Client: The target is a DUF2190 family protein from Alphaproteobacteria: MKNFIQEGRYLTVPAPYNVEAGDGLQVGQIFGVAAEAALSGDDVDIDTNGAYELDKAPSQAWGLGALVYWDDTNKYCTTTASGNLLIGAATAVVAGGAGDTLGSVRLNGSARANEAV

The starting antibody Fv is: VH: QVQLVQSGAEVKETGESLNISCKVSGNGFLLNFFSWVRQMPGNGLEWMGRILPFIDMINYRPSFQGHVTISADKSTSTAYLQWRSLKASDTAMYYCARGEPEQEEDDSVGDIMDIWGQGTMVTVSS VL: EIVMTQSPLTLPVTPGAPASISCRSSQSVQLSDDYSLLDWYLQKPGQSPQLLIYLASNRFSGVPDRFSGSGSGTDFTLKISRVEAEDVGVYYCMQNLELIDFGQGTRLEIK

This is the structural model for those sequences.
């Protein structure tokens, strides 16, 4: 394929901070889940698609299919859209308790979907 | 204003395939659920399943899993309900409905079906 | 699946009288202490369904204040303080916590 560069699901990006495998990270308008640990500035492979259990804003209830955004300040997923990057949708209900700090998210894998917000 | 316009009535025979459509006018296709709801003659409403086009997330009522296929075409803002092989018991009115995300402060607390299509009557003779 | 049971199934009402429709779910439809994921819809004769009440008690835009919803957990009620001729139709409760299930419907009739 003459114009093929790479698959859009998996990307190599410079880690914006120290990450462990399974951490969410944002570079510009790209969000993905680190495949491995990396130090800030090192290349890391991220998965921009799929379903993951990710850190979630505490005290925030999620209905099934809620639109999920990444809060790059607090480094967690949130249903609050303002100032945050749309990354996917909730695949399970999560209660809004202070201890409910994990949520299941299906990632969108597409910059087009982020533009639609 | 957003409208849901469904395809016209269908008269079919058992074993035939069918694809009915729900076209969304205006904005609000990509980031909303679209549900299909069946109403058999003289009966109540029965939710069949839904799609969130933004990520192609499809939820089926288990009793319809494998009998129907729900899909969406983002380029035409159209949701579809499809049968590979119709049964006489598929005779019903079929509605599509948009699920608008409901926010209470920062909580996402569900979707409300605020806009409904006009319905598509499907008649299946044996 | 959550079974939604409405009563009565048919409700004849004199114009101007109050009406009350019950909806019971087979398991809790609470997202949290604050949120019951229970909605009410009306289908008037020959029409598509329309939303009346969401989150058990919130009236949707344009719905008259004679309609009110209440309840939590598994027991919910829709009340109409004074029934009008335009209120004729079939009323459905719906849960949206675990996918979606409708009640069997309550037909409101003017007698």
């Amino acid at each position: 394929m003459k114009n093929f560069i790479q698959e859009g699901r998996y990307l190599t990006v410079p880690a914006p901070y120290n990450v462990e495998a399974g951490d969410g990270l944002q570079v510009g308008q790209i969000f993905g889940v680190a495949a491995e640990a990396a130090l800030s500035g090192d290349d890391v492979d991220i998965d921009t698609n799929g379903a993951y259990e990710l850190d979630k804003a505490p005290s925030q209830a999620w209905g099934l299919g809620a639109l999920v955004y990444w809060d790059d300040t607090n480094k967690y997923c949130t249903t609050t859209a303002s100032g945050n990057l749309l990354i996917g949708a909730a695949t399970a209900v999560v209660a809004g308790g202070a201890g409910d700090t994990l949520g299941s998210v299906r990632l969108n894998g597409s910059a087009r979907a982020n533009e639609a917000v | 204003q957003v409208q849901l316009v469904q395809s016209g009535a269908e008269v079919k025979e058992t074993g035939e395939s069918l694809n009915i459509s729900c076209k969304v006018s205006g904005n609000g296709f990509l980031l909303n659920f679209f549900s299909w709801v069946r109403q058999m003659p003289g009966n109540g409403l029965e939710w069949m399943g839904r799609i969130l086009p933004f990520i192609d997330m499809i939820n089926y009522r288990p009793s319809f899993q494998g009998h129907v296929t729900i899909s969406a075409d983002k380029s035409t803002s159209t949701a579809y309900l499809q049968w590979r092989s119709l049964k006489a018991s598929d005779t019903a009115m079929y509605y599509c409905a948009r699920g608008e995300p409901e926010q209470e402060e920062d909580d996402s607390v569900g979707d409300i079906m605020d806009i409904w299509g006009q319905g598509t009557m499907v008649t299946v003779s044996s | 699946e959550i079974v939604m049971t409405q009563s009565p199934l048919t409700l004849p009402v004199t114009p101007g009288a109050p009406a009350s429709i019950s909806c019971r779910s087979s398991q809790s439809v609470q997202l949290s202490d604050d949120y019951s994921l229970l909605d009410w819809y009306l289908q008037k004769p020959g029409q598509s369904p329309q939303l009346l009440i969401y989150l058990a008690s919130n009236r949707f835009s344009g719905v008259p204040d004679r309609f009110s919803g209440s309840g939590s957990g598994t027991d919910f009620t829709l009340k109409i303080s004074r029934v009008e001729a335009e209120d004729v139709g079939v009323y459905y409760c719906m849960q949206n916590l675990e996918l979606i299930d409708f009640g069997q419907g309550t037909r409101l009739e003017i007698k």

Consultant: Every structure here is modelled, so read each effect on binding as a prediction, not a measurement.

Client: Take H:L31->F with H:F54->L, numbering sequentially along the heavy (H:) and light (L:) chains and leaving target residues unprefixed. H:L31 rests on L67, and H:F54 on L67, L86, G88, N108 and A113. Does this mutant weaken or strengthen binding?

Consultant: Neither; predicted binding is steady, so the starting design remains the incumbent. H:F31 adds L86, but the smaller H:L54 gives up L67 and A113. H:I55 loses its hydrogen bond to R106, and L:L97 leaves V93. Gains and losses may cancel.

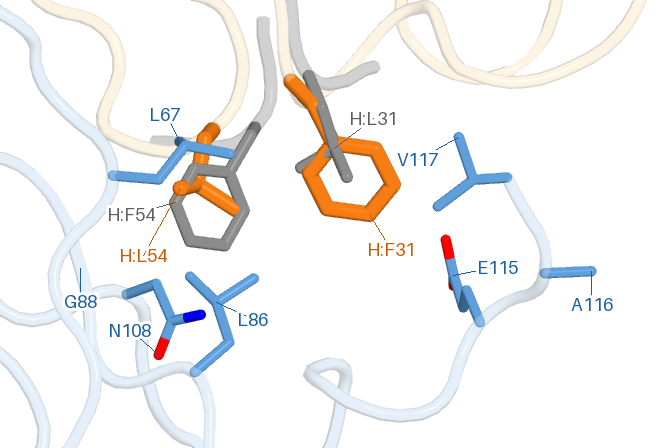
H:L31->F and H:F54->L near L67, L86, G88 and N108, with old side chains gray, new ones orange and target residues blue. The close-ups each come from a single predicted structure, whose polar contacts are dashed; the description keeps to bonds found in a majority of the models.

Client: H:R50 grazes L64, while H:I55 lies against A89, R106 and N108, its backbone hydrogen-bonded to R106. Does H:R50->K with H:I55->L do anything to binding at all?

Consultant: Not really, it's predicted to be neutral, and the incumbent stays. H:K50 still grazes L64, and H:L55 keeps the old contacts while adding G88. Both substitutions conserve the chemistry, which probably makes them tolerable.

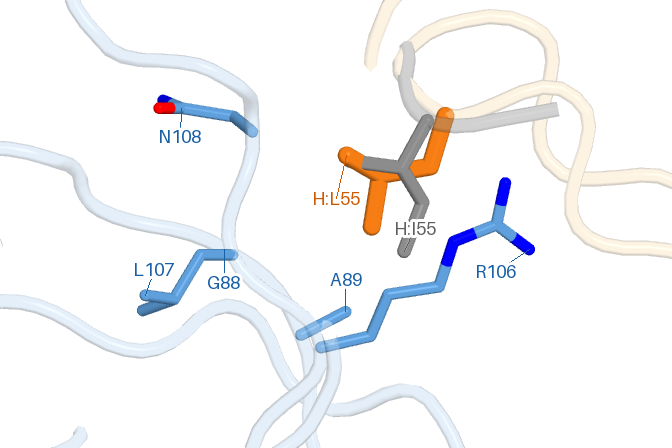
H:I55->L beside G88, A89, R106 and N108.

Client: H:D106 hydrogen-bonds to T80 and, through its backbone, to Q60 and T79. L:L31 contacts A61 and V93. Does H:D106->Y with L:L31->F hurt binding?

Consultant: Yes, predicted binding suffers badly. Neither new residue can be placed reliably, so contacts can't explain the loss or single out either substitution.

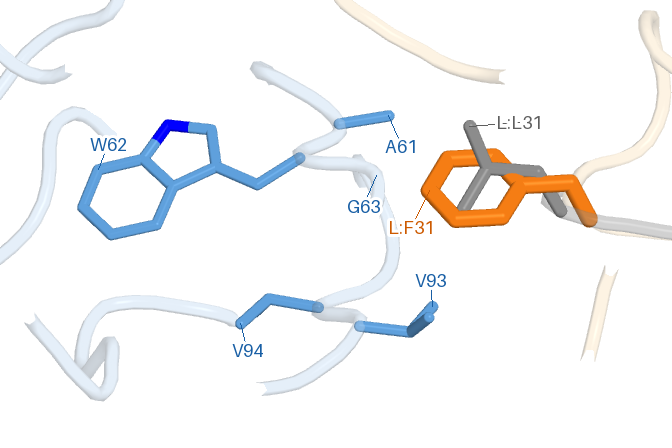
L:L31->F beside A61, W62 and V93.

Client: H:F33 sits on G65, and H:M57 only skims G65, A90, T91 and R106. How would you categorise H:F33->L with H:M57->F?

Consultant: Affinity-neutral in the model, so neither is kept. H:L33 leaves G65 and merely brushes L64, while H:F57 settles against L64 and T91, and H:R50 against L64. The added ring may compensate for the removed one.

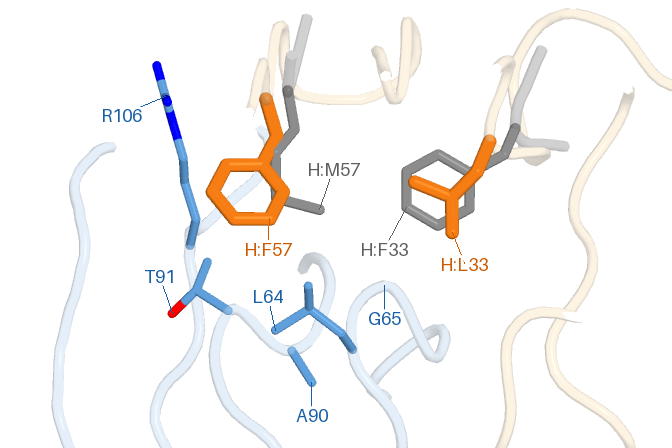
H:F33->L and H:M57->F near L64, G65 and T91.

Client: H:S108 touches T79 and makes backbone-to-backbone hydrogen bonds with A61 and G63. L:L31 meets A61 and V93. How does binding shift, if at all, with H:S108->I and L:L31->I?

Consultant: It's predicted to shift downward. The placement of both isoleucines is uncertain, leaving the cause unresolved.

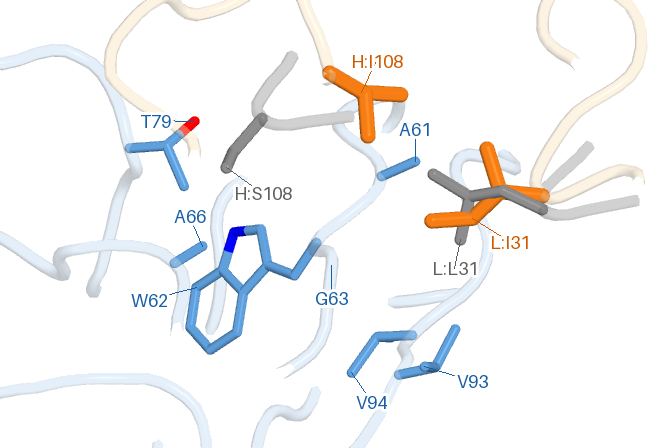
H:S108->I and L:L31->I near A61, G63, T79 and V93.

Client: Neither H:V109 nor L:E98 has a lasting contact with the target. Does H:V109->L with L:E98->L weaken or strengthen binding?

Consultant: It strengthens predicted binding, and this mutant becomes the incumbent. H:L109 just reaches A61 and G63, and L:L98 still makes no consistent contact, so the contacts explain little. Removing a charge or altering loop packing might contribute.

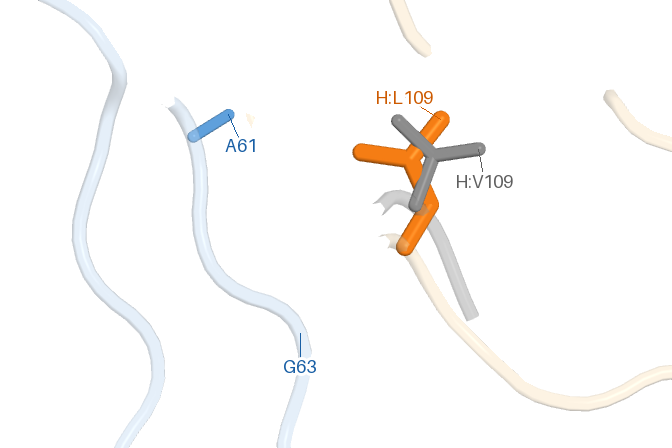
H:V109->L beside A61 and G63.

Client: H:E102 has no stable target contact, while H:D107 leans on A61 and hydrogen-bonds to its backbone. Does H:E102->I with H:D107->G do anything to binding?

Consultant: Yes, it strengthens modelled binding, and both substitutions carry forward. H:I102 remains unengaged, and H:G107 lightly touches Q60, A61 and T79. H:D106 exchanges its bonds to T79 and T80 for a backbone-to-backbone bond with A61. Glycine's flexibility may permit that fit, though removing negative charge at either position could also matter.

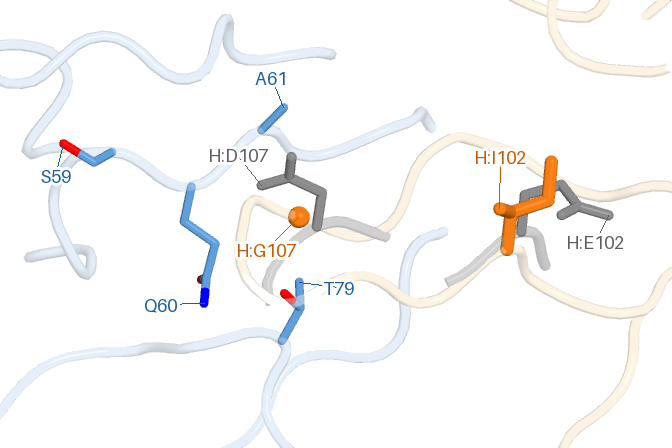
H:E102->I and H:D107->G, shown with Q60, A61 and T79.

Client: H:L52 makes only glancing contact with G65, L67 and A89. Does H:L52->Y hurt binding?

Consultant: Yes, the predicted loss is large. H:Y52 presses on G65 and A89 and hydrogen-bonds to the G65 backbone, while H:I55 gains A89 and H:S108 gains A66. However, H:I55 loses its R106 bond and N108 contact, and H:L31 comes off L86. The bulky ring seems to displace neighbours whose contacts are worth more than its own.

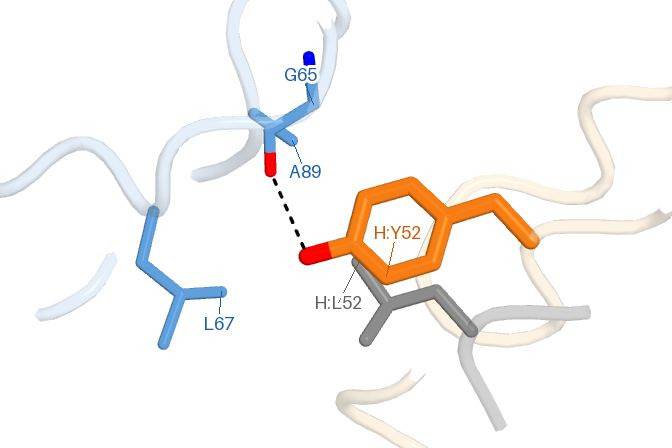
H:L52->Y beside G65, L67 and A89.

Client: H:F33 lies against G65. Is H:F33->W affinity-enhancing, affinity-reducing or affinity-neutral?

Consultant: Affinity-enhancing, as computed, making it the incumbent. H:W33 stays on G65 and adds a hydrogen bond to its backbone, while H:R50 gains one to the L64 backbone. Glycine leaves the main chain accessible, which probably suits tryptophan: it offers a flat face plus an NH donor that phenylalanine and leucine lack.

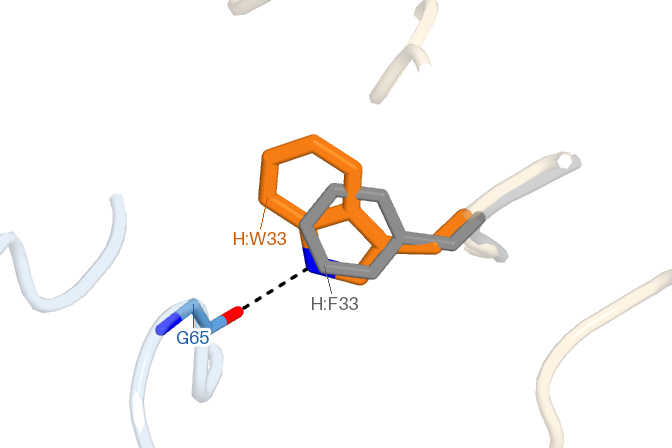
H:F33->W beside G65.

Client: H:G107 only brushes Q60, A61 and T79. Could you tell me how binding shifts, if at all, with H:G107->Q?

Consultant: It shifts downward in the prediction. H:Q107 contacts Q60 and A61 and hydrogen-bonds to the S59 and A61 backbones, but H:D106 loses its A61 bond and L:L31 leaves V93. Like the earlier aspartate, glutamine engages A61 itself, apparently at the expense of the neighbouring backbone pairing.

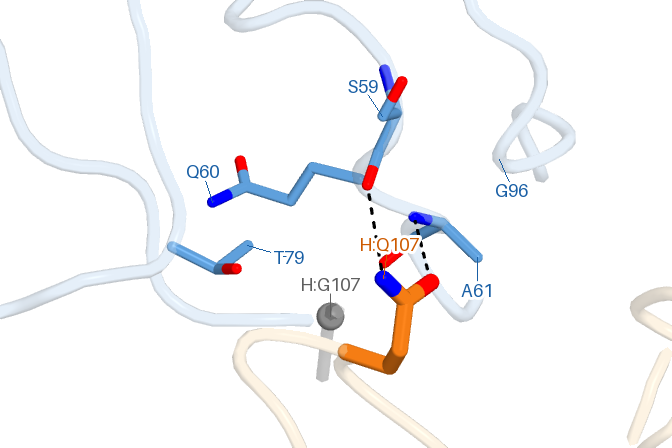
H:G107->Q near S59, Q60, A61 and T79.

Client: H:G110 grazes G63, and L:L97 rests on V93. Does H:G110->T with L:L97->Y weaken or strengthen binding?

Consultant: It weakens predicted binding. H:T110 skims G63 and L64, and L:Y97 still meets V93, so the contacts offer no clear cause. Lost loop flexibility or added bulk could be responsible.

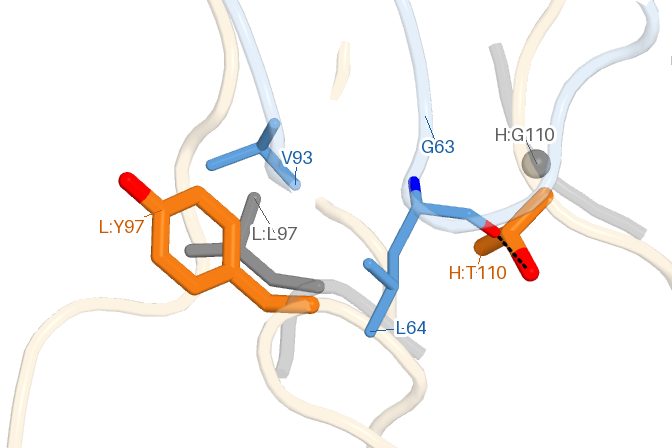
H:G110->T and L:L97->Y near G63, L64 and V93.

Client: H:L109 lightly touches A61 and G63, and H:G110 just reaches G63. Does H:L109->Y with H:G110->V affect binding at all?

Consultant: Yes, it's predicted to weaken it greatly. H:Y109 pairs its backbone with A61 and G63 and lies against A66 and T79, largely taking over the role of H:S108. H:Q103 and H:G107 gain bonds to T79. However, H:L52 leaves L67, and H:D106 and H:S108 lose their backbone pairing with A61, although the serine bonds to it another way. The loop appears to slip into a less favorable register, and either substitution could be the cause.

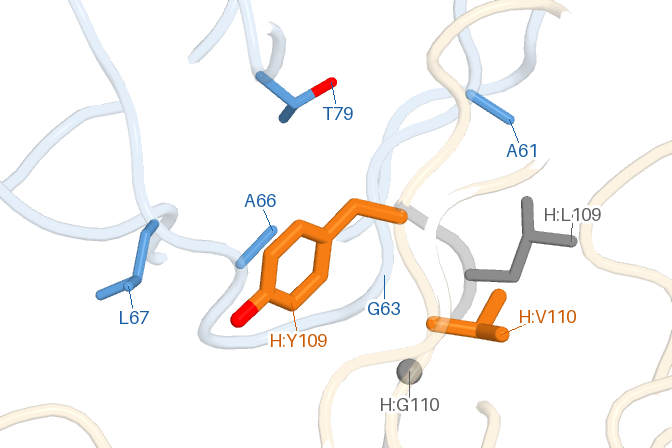
H:L109->Y and H:G110->V near A61, G63, A66 and T79.

Client: H:G107 skims Q60, A61 and T79, while H:S108 touches T79 and pairs with the A61 and G63 backbones. Does H:G107->Q with H:S108->E hurt binding?

Consultant: Yes, computed binding falls sharply. H:Q107 contacts Q60 and bonds to the A61 backbone. H:E108 keeps G63 and T79 and adds A66, but neither it nor H:D106 pairs with A61. Glutamine alone costs less, so glutamate probably adds harm by putting a long, charged side chain where a small one fits.

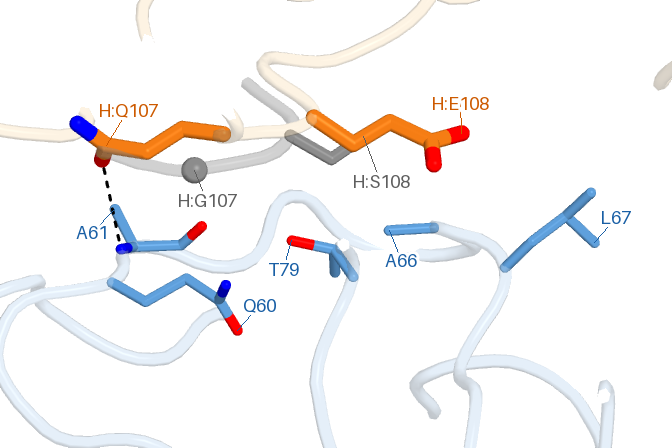
H:G107->Q and H:S108->E near Q60, A61, A66 and T79.

Client: L:L97 sits against V93. How would you categorise L:L97->V?

Consultant: Affinity-reducing, by prediction. L:V97 still contacts V93, so no lost partner explains it. Leucine's reach and shape may fit better, consistent with the poorer mutant carrying tyrosine here.

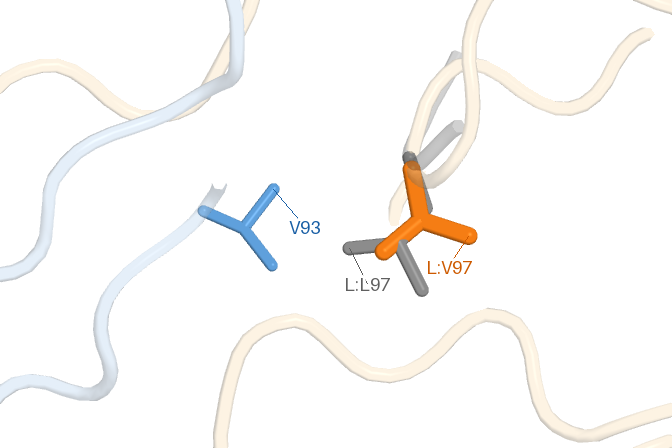
L:L97->V beside V93.

Client: Which design comes out best overall?

Consultant: The incumbent carrying H:F33->W, H:E102->I, H:D107->G, H:V109->L and L:E98->L: VH: QVQLVQSGAEVKETGESLNISCKVSGNGFLLNWFSWVRQMPGNGLEWMGRILPFIDMINYRPSFQGHVTISADKSTSTAYLQWRSLKASDTAMYYCARGEPIQEEDGSLGDIMDIWGQGTMVTVSS VL: EIVMTQSPLTLPVTPGAPASISCRSSQSVQLSDDYSLLDWYLQKPGQSPQLLIYLASNRFSGVPDRFSGSGSGTDFTLKISRVEAEDVGVYYCMQNLLLIDFGQGTRLEIK

Its predicted binding is far better than the starting design's, with moderate confidence in the modelled interface.

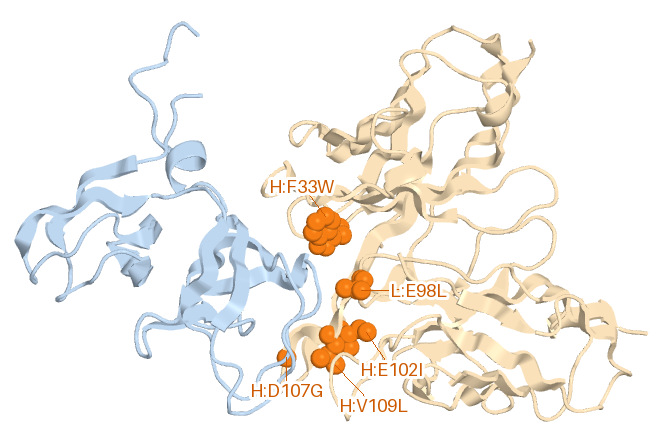
The whole final complex, with the target pale blue, the binder pale orange and side chains that differ from the start as orange spheres.

Client: What does this target want from a binder?

Consultant: The predictions favor hydrogen bonds to the target's backbone from A61 to G65. H:D106 and H:S108 pair with it through their own backbones, H:R50 bonds to L64, and H:W33 supplies an aromatic face and a donor at G65. The heavy-chain CDR3 loop fares best with glycine at H:107 and a small serine at H:108. Glycine may also matter at H:110, though it is never changed alone.

Around these bonds, the models favor hydrophobic side chains: H:L52 on L67, H:F54 on L86 and N108, H:I55 on R106 and N108, and H:M57 on T91 and R106. Leucine also seems acceptable at H:55. The light chain contributes leucines, with L:L31 on A61, W62 and V93, L:L97 on V93, and L:L99 on L64.

The predictions argue against tyrosine at H:52, glutamine at H:107 and valine at L:97, and suggest caution with further bulk from H:108 to H:110. Above all, they disfavor new contacts that come at the cost of the backbone pairing with A61.